# Shaping an antibody against pyrroline-5-carboxylate reductase

The binder covers a mostly helical surface on pyrroline-5-carboxylate reductase from Enterobacteriaceae. Charged and polar side chains lie there among small alanines and glycines, and neighbouring loops complete the site.

Target sequence: MEKKIGFIGCGNMGKAILGGLIASGQVLPGQIWVYTPSPDKVAALHDQYGINAAQNAQEVAQIADIVFGAVKPGIMVKVLSEISSSLNKDSLVVSIAAGVTLDQLARALGHDRKIIRAMPNTPSLVNAGMTSVTPNALVNAGRYS

Starting antibody Fv: VH: QVQLQESGPGLVKPSETLSLTCTVSGFSVSSSDLHWVRQAPGKGLEWLGVIENPDDTDYNTPFTSRLTISVDTSKNQFSLKLSSVTAADTAVYYCARLFTPDGDHWGQGTLVTVSS VL: EIVLTQSPDFQSVTPKEKVTITCRASQSVITDLHWYQQKPDQSPKLLIKHATKLVSGIPSRFSGSGSGTDFTLTINSLEAEDAATYYCQQDLIDPWTFGQGTKLEIK

Computed backbone of the complex, before any changes:
């Protein structure tokens, strides 16, 4: 499997998803790029999991086939708008922010973008065993447009 | 050298707001996730919450309506406000820099007593 | 919320003996389980991170094992300075939680 996975942000919920993906054994740490505004956090995630530490959010967007928006709801639309032009044309964006609608995400990313909203119960998503990073597995775990 | 130190009033009246400041040196508050943890006398450790840059907070469930963690980059400080306190909020409060590659760093802790 | 249950709550032990403390999580935390030591009037001190990784500067008599829901802290050949309270802590699933603590006293 050679899908590249990106995280923009990595709060507690984002870390739970990251850890669950690696623990499933279907995603290798080398397939994952992470950026957070806190350099110490990115370095610690690299030390703990062996993921690739990205220098900025644009790097994640350019590299990844699947991009997790793992920032708080209040900044999600702004962050996604800022990186929308850096995204690969066929990439999938997964938002884990509660209260940010698909319509808001589509306005930020473009109406042709594949977008998934993660269910509000993200720990259940991790515990339900996300064993594949294909769009079909992610669609089964959350709402899809 | 990384250091964290809690400061604030040691006595708070019930129903008022507990307010503490953590002053840090050896790193920028904007470079790390910053935590508050407390320990009631004779009891265990309780995680209160975290603030990460830029102003992304996550609070332990019982505190979501009462707790505010904030950062002041110009003073290299971060703070805790806990509203509507009761005697159950009497504890030693620690600020901490956790989840970093160069280790854990904790303040020495400050006792806050909630009493009339 | 993940509840971490430690066993025992308290143990009085003789120096040079092996001590085992367990931590059971109410659901899997994979390997995101850490062990802290807290001596009287001191801040917590990280001993073991990620279930098994000894922190730099911590004596090699400390070790951790386990994954998923069952974890163990082992102190091989206990020393008098190891009298403390020990906590497990998970940081996989929000909110972060600590075990209730295990107090060790030296006979």

The prefixes H: and L: mark the binder's heavy and light chains, and residues without a prefix belong to the target. Numbering runs sequentially along each chain. All structures and binding outcomes here are computed, and none has been checked by experiment.

## Round 1: H:Pro54→Trp + H:Phe99→Gln

Problem. Could these substitutions cost the binder some of its grip?

Solution. No, the predicted grip stays about as before. In CDR-H2, H:Pro54 rests against target Pro37, and tryptophan extends that contact to Val71, Ile75 and Val79. In CDR-H3, both H:Phe99 and its replacement only graze Ala44. The broader hydrophobic contact brings the pair no net benefit, so the starting design stays.

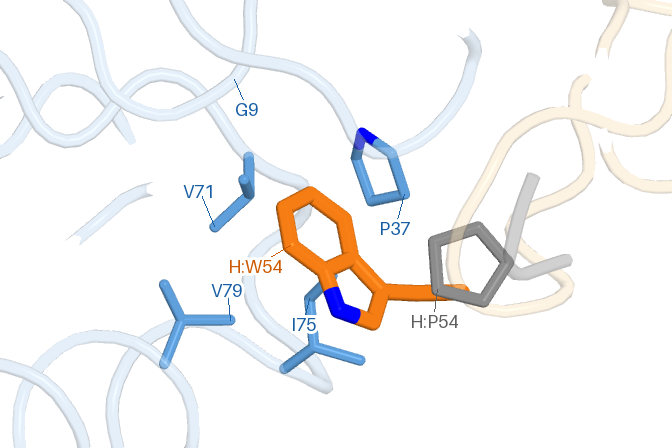
H:Pro54→Trp near target Pro37, Val71, Ile75 and Val79, with the old side chain gray, the new one orange and target residues blue. Here and below, any dashes link polar atoms that lie close in one sampled model; the description keeps to bonds found in a majority of the models.

## Round 2: H:Glu52→His + L:Asp94→Leu

Problem. Would the antibody bind better or worse after these changes?

Solution. Far worse, by prediction, with no reliable bound structure. H:Glu52 in CDR-H2 normally forms a salt bridge with target Lys41, while L:Asp94 in CDR-L3 hydrogen-bonds to Asn12. Histidine lacks the negative charge and leucine's side chain cannot hydrogen-bond, so either could be responsible. Neither is kept.

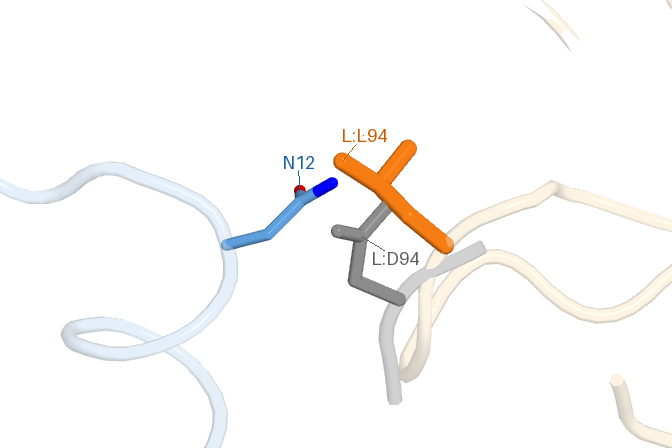
L:Asp94→Leu beside target Asn12.

## Round 3: H:Arg97→Ile

Problem. Is binding preserved in this variant?

Solution. No, predicted binding is sharply reduced. H:Arg97 in CDR-H3 pairs with target Asp40, whereas the isoleucine variant cannot be placed with confidence. A short, nonpolar side chain offers neither arginine's reach nor its charge, suggesting that this salt bridge is an anchor. Arginine stays.

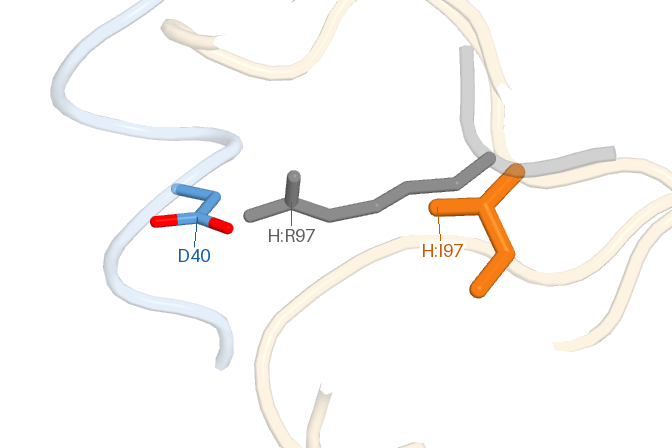
H:Arg97→Ile beside target Asp40.

## Round 4: H:Pro54→Ser + H:Arg97→Ser

Problem. Is this variant worth pursuing for binding?

Solution. No, it is expected to bind far worse, and its position on the target is uncertain. It gives up the proline against target Pro37 and the arginine paired with Asp40. Given round 3, losing the arginine is probably enough to explain this, although a more flexible CDR-H2 could contribute. Both substitutions are dropped.

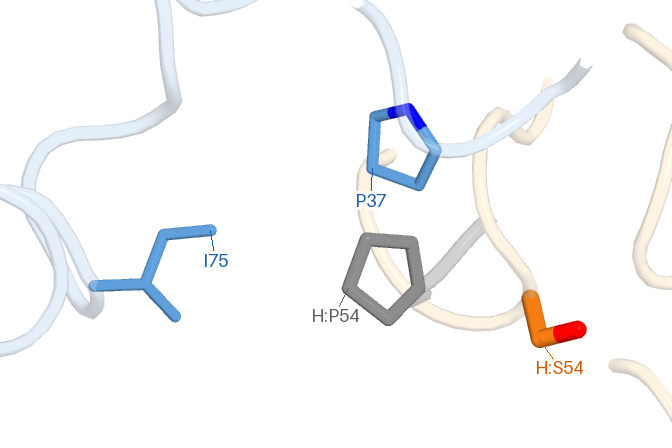
H:Pro54→Ser near target Pro37 and Ile75, with the variant laid onto the earlier pose.

## Round 5: H:Phe99→Ser + L:His50→Tyr

Problem. Does this pair undermine what the best design so far does well?

Solution. Yes, severely in the model, which finds no convincing complex. L:His50 in CDR-L2 lies against target Gln48 and hydrogen-bonds to it, an arrangement that the larger tyrosine may not fit. H:Phe99 only brushes Ala44 and tolerates replacement in round 1, making the light-chain change the likelier cause, though it is not tested alone. The pair is set aside.

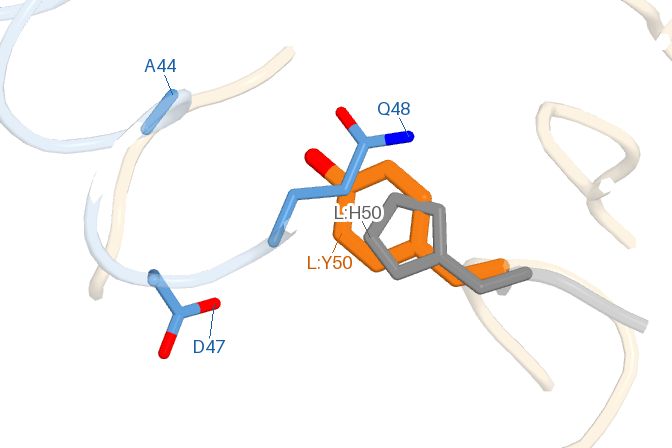
L:His50→Tyr near target Ala44, Asp47 and Gln48.

## Round 6: H:Asp56→Tyr + H:Thr57→Asp

Problem. Could these neighbouring substitutions loosen the binder's hold?

Solution. Yes, the predicted hold loosens greatly, leaving no dependable pose. In CDR-H2, H:Asp56 sits against target Lys72, which H:Thr57 scarcely reaches. Adding a bulky ring and moving the negative charge one position along may spoil the fit around that lysine, but the effects cannot be separated. The original residues remain.

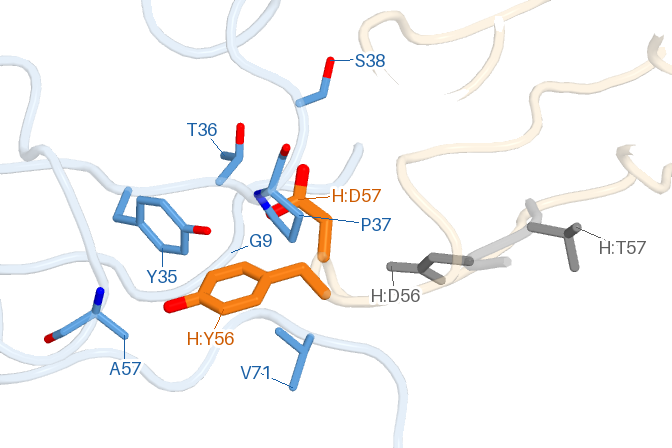
H:Asp56→Tyr + H:Thr57→Asp superimposed on the earlier pose, near target Tyr35, Thr36, Pro37, Ser38 and Val71.

## Round 7: L:Lys49→Val

Problem. Would binding be better or worse with valine here?

Solution. Much worse, according to the prediction. Although L:Lys49 is a framework residue, it forms a salt bridge with target Asp47. Valine is short and uncharged, and losing that pairing plausibly explains why no credible complex emerges. Lysine is retained.

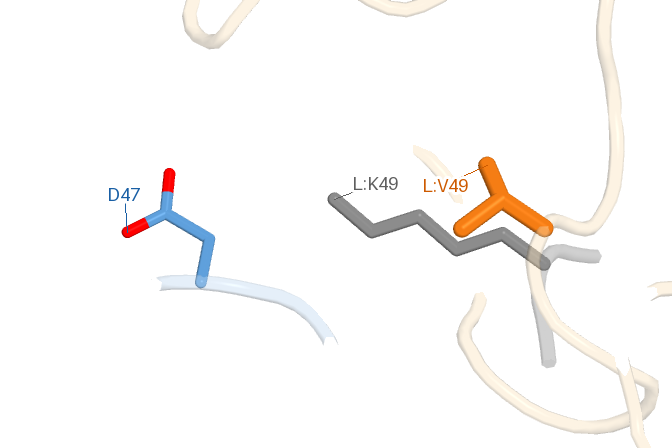
L:Lys49→Val beside target Asp47.

## Round 8: L:Ile30→Phe

Problem. Does this variant preserve binding?

Solution. Yes, computed binding is essentially preserved. L:Ile30 in CDR-L1 leans on target Ala23, and phenylalanine also reaches Gly20 and Met130. This patch seems to accommodate a larger hydrophobic group without rewarding it, so the starting design remains the best design so far.

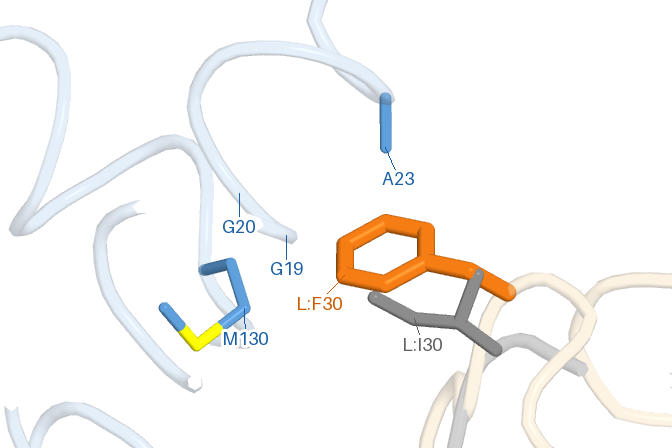
L:Ile30→Phe among target Gly19, Gly20, Ala23 and Met130.

## Round 9: H:Ser31→Asn + L:Asp91→Ser

Problem. Is this pair worth pursuing for binding?

Solution. Yes, it is predicted to bind far better. In CDR-H1, the backbone of H:Ser31 hydrogen-bonds to target Ser38 and Asp40, whereas asparagine only skims Pro39 and Asp40. In CDR-L3, the salt bridge from L:Asp91 to Lys15 gives way to a hydrogen bond from the serine's backbone.

The binder also shifts. H:Asp33 loses its salt bridge to Lys41, hydrogen-bonds to Ser38 and bonds through its backbone to Asp40, bringing like charges close together. H:Ser32 and H:Thr100 lose their contacts with Asp40. The gain may come from this new seating, since the local contacts do not explain it, and neither substitution can take sole credit. Both carry forward.

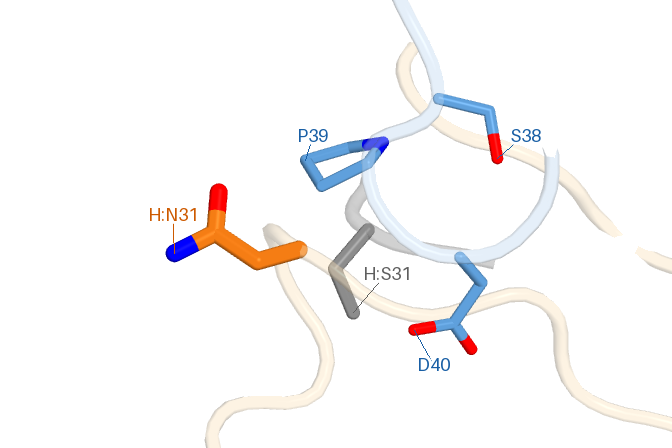
H:Ser31→Asn near target Ser38, Pro39 and Asp40.

## Round 10: H:Asp33→Asn + L:Asp32→Ser

Problem. Do these substitutions undermine the best design so far?

Solution. No, they build on it, improving predicted binding. H:Asn33 in CDR-H1 keeps the hydrogen bonds to target Ser38 and Asp40, and its neutral amide probably relieves repulsion from Asp40. In CDR-L1, L:Ser32 keeps a hydrogen bond to Gln48 but gives up the salt bridge to Lys15.

That lysine now pairs with L:Asp94 and bonds to the backbone of L:Leu92, while L:Ile30 meets Val126. The hydrogen bond from L:His50 to Gln48 and a salt bridge from L:Lys53 to Asp47 disappear. Both substitutions are kept, with their separate contributions unknown.

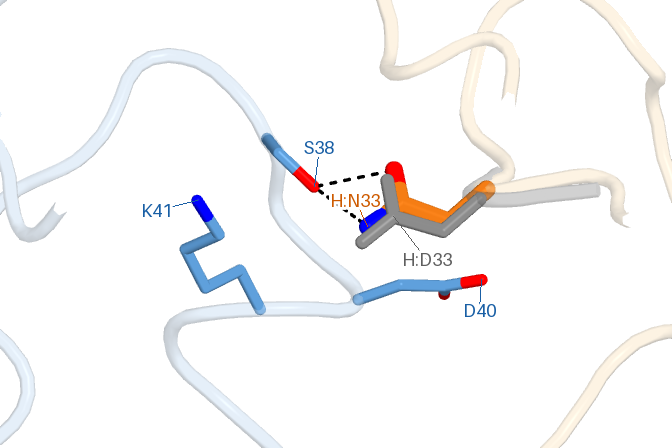
H:Asp33→Asn near target Ser38, Asp40 and Lys41.

## Round 11: L:Leu92→Arg

Problem. Could arginine here cost the binder some grip?

Solution. Yes, the modelled grip weakens drastically, and no trustworthy pose remains. L:Leu92 in CDR-L3 nestles against target Lys15 and hydrogen-bonds to it through the backbone. Arginine would put a positive charge beside that lysine, probably disturbing both contacts. Leucine stays.

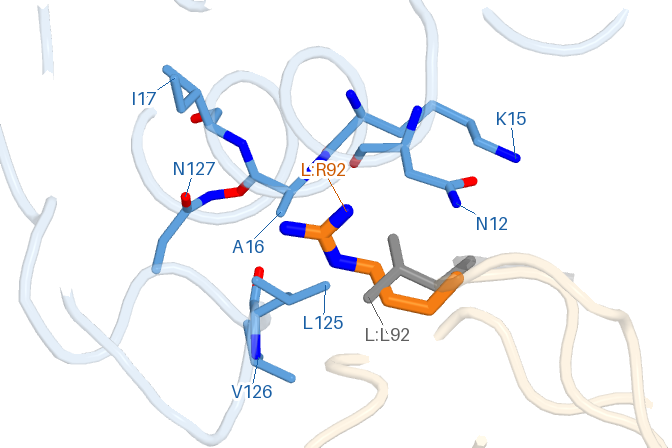
L:Leu92→Arg overlaid on the earlier pose, near target Asn12, Lys15, Ala16 and Val126.

## Round 12: H:Asn53→Phe + H:Asp56→Tyr

Problem. Would the antibody bind better or worse with these aromatic residues in CDR-H2?

Solution. Worse, the prediction suggests. H:Asn53 makes only glancing contact with target Pro37, while phenylalanine lies against Ser38 and Pro39. H:Asp56 by now forms a salt bridge with Lys72, which tyrosine merely rests against. Losing that polar contact may outweigh the added packing and a restored bridge from L:Lys53 to Asp47, though phenylalanine could share the blame. Neither is adopted.

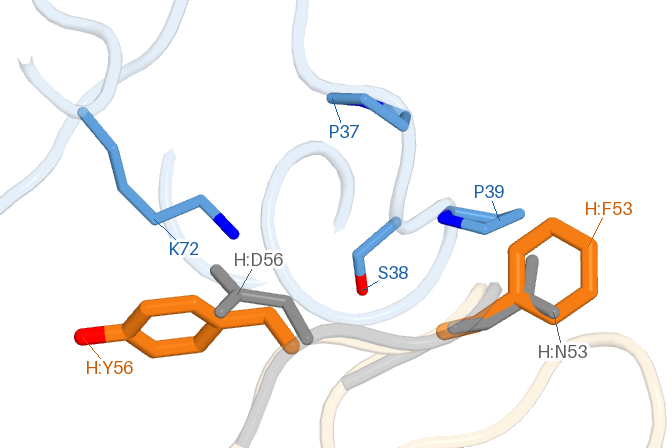
H:Asn53→Phe + H:Asp56→Tyr with target Pro37, Ser38, Pro39 and Lys72.

## Round 13: H:Phe99→Leu

Problem. Is binding preserved in the leucine variant?

Solution. Preserved and improved, by prediction. Both side chains only graze target Ala44, so direct contact does not explain the gain. Elsewhere, H:Pro101 settles against Asp47 and L:Thr31 gains a hydrogen bond to Gln48. A smaller residue that is still hydrophobic may help CDR-H3 and its neighbours fit the helix. Leucine carries forward.

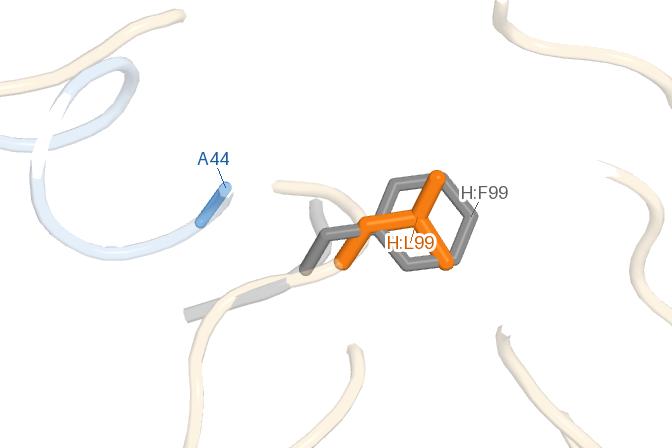
H:Phe99→Leu beside target Ala44.

## Round 14: H:Asp56→Asn

Problem. Is this variant worth pursuing?

Solution. Not for binding, which is expected to stay about the same. The CDR-H2 salt bridge to target Lys72 becomes a hydrogen bond. A similarly sized polar partner apparently suffices, even without charge. The best design so far keeps its aspartate.

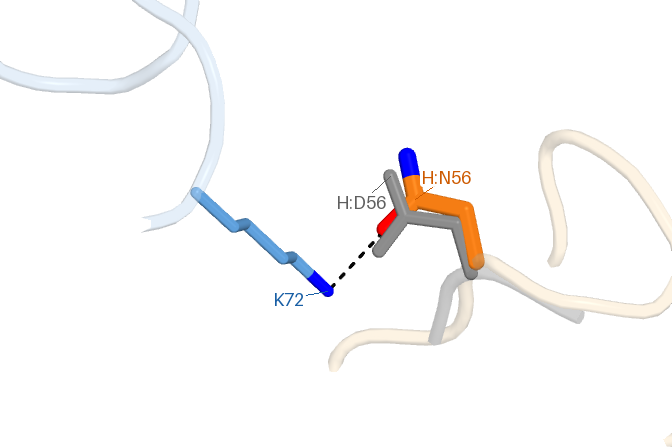
H:Asp56→Asn beside target Lys72.

## Round 15: H:Asn53→Gln + L:Asp94→Ser

Problem. Does this pair undermine what the best design so far achieves?

Solution. No, predicted binding keeps pace. H:Asn53 now lies against target Pro37 and Ser38, and the longer glutamine hydrogen-bonds to the backbone of Pro37. L:Asp94 at this stage holds Asn12 through its own backbone, as serine also does, which may explain the tolerance. Neither substitution is carried forward.

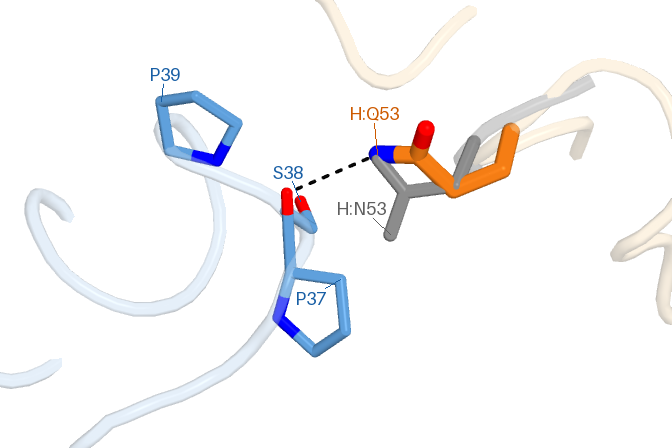
H:Asn53→Gln near target Pro37, Ser38 and Pro39.

## The resulting design

The best design overall comes from round 13 and carries H:Ser31→Asn + H:Asp33→Asn + H:Phe99→Leu + L:Asp32→Ser + L:Asp91→Ser. It has a confidently modelled interface and is predicted to bind far better than the start.

Final sequence: VH: QVQLQESGPGLVKPSETLSLTCTVSGFSVSNSNLHWVRQAPGKGLEWLGVIENPDDTDYNTPFTSRLTISVDTSKNQFSLKLSSVTAADTAVYYCARLLTPDGDHWGQGTLVTVSS VL: EIVLTQSPDFQSVTPKEKVTITCRASQSVITSLHWYQQKPDQSPKLLIKHATKLVSGIPSRFSGSGSGTDFTLTINSLEAEDAATYYCQQSLIDPWTFGQGTKLEIK

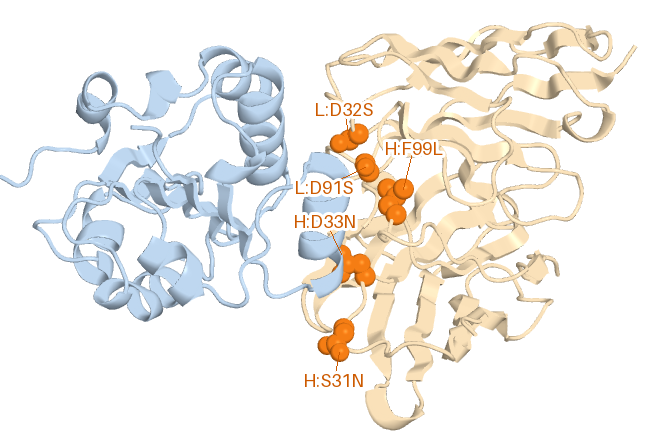
The final complex, with the target pale blue, the binder pale orange and side chains that differ from the start as orange spheres.

## What this target wants

The predictions most clearly favour long, positive side chains at H:Arg97 and L:Lys49, facing target Asp40 and Asp47. They also support keeping acidic H:Glu52 opposite Lys41 and L:His50 beside Asp47 and Gln48, though that evidence comes from paired substitutions. Opposite Lys72, H:Asp56 and asparagine serve about equally well.

Neutral polar residues are favoured at H:Asn33 beside Ser38 and Asp40, L:Ser32 beside Gln48 and L:Ser91 beside Lys15, each tested as part of a pair. Moderately sized hydrophobic side chains suit H:Leu99 and L:Leu92.

The predictions argue against removing the anchoring salt bridges or placing like charges beside Asp40 or Lys15. Extra aromatic bulk also looks unpromising, since no variant that introduces it improves computed binding.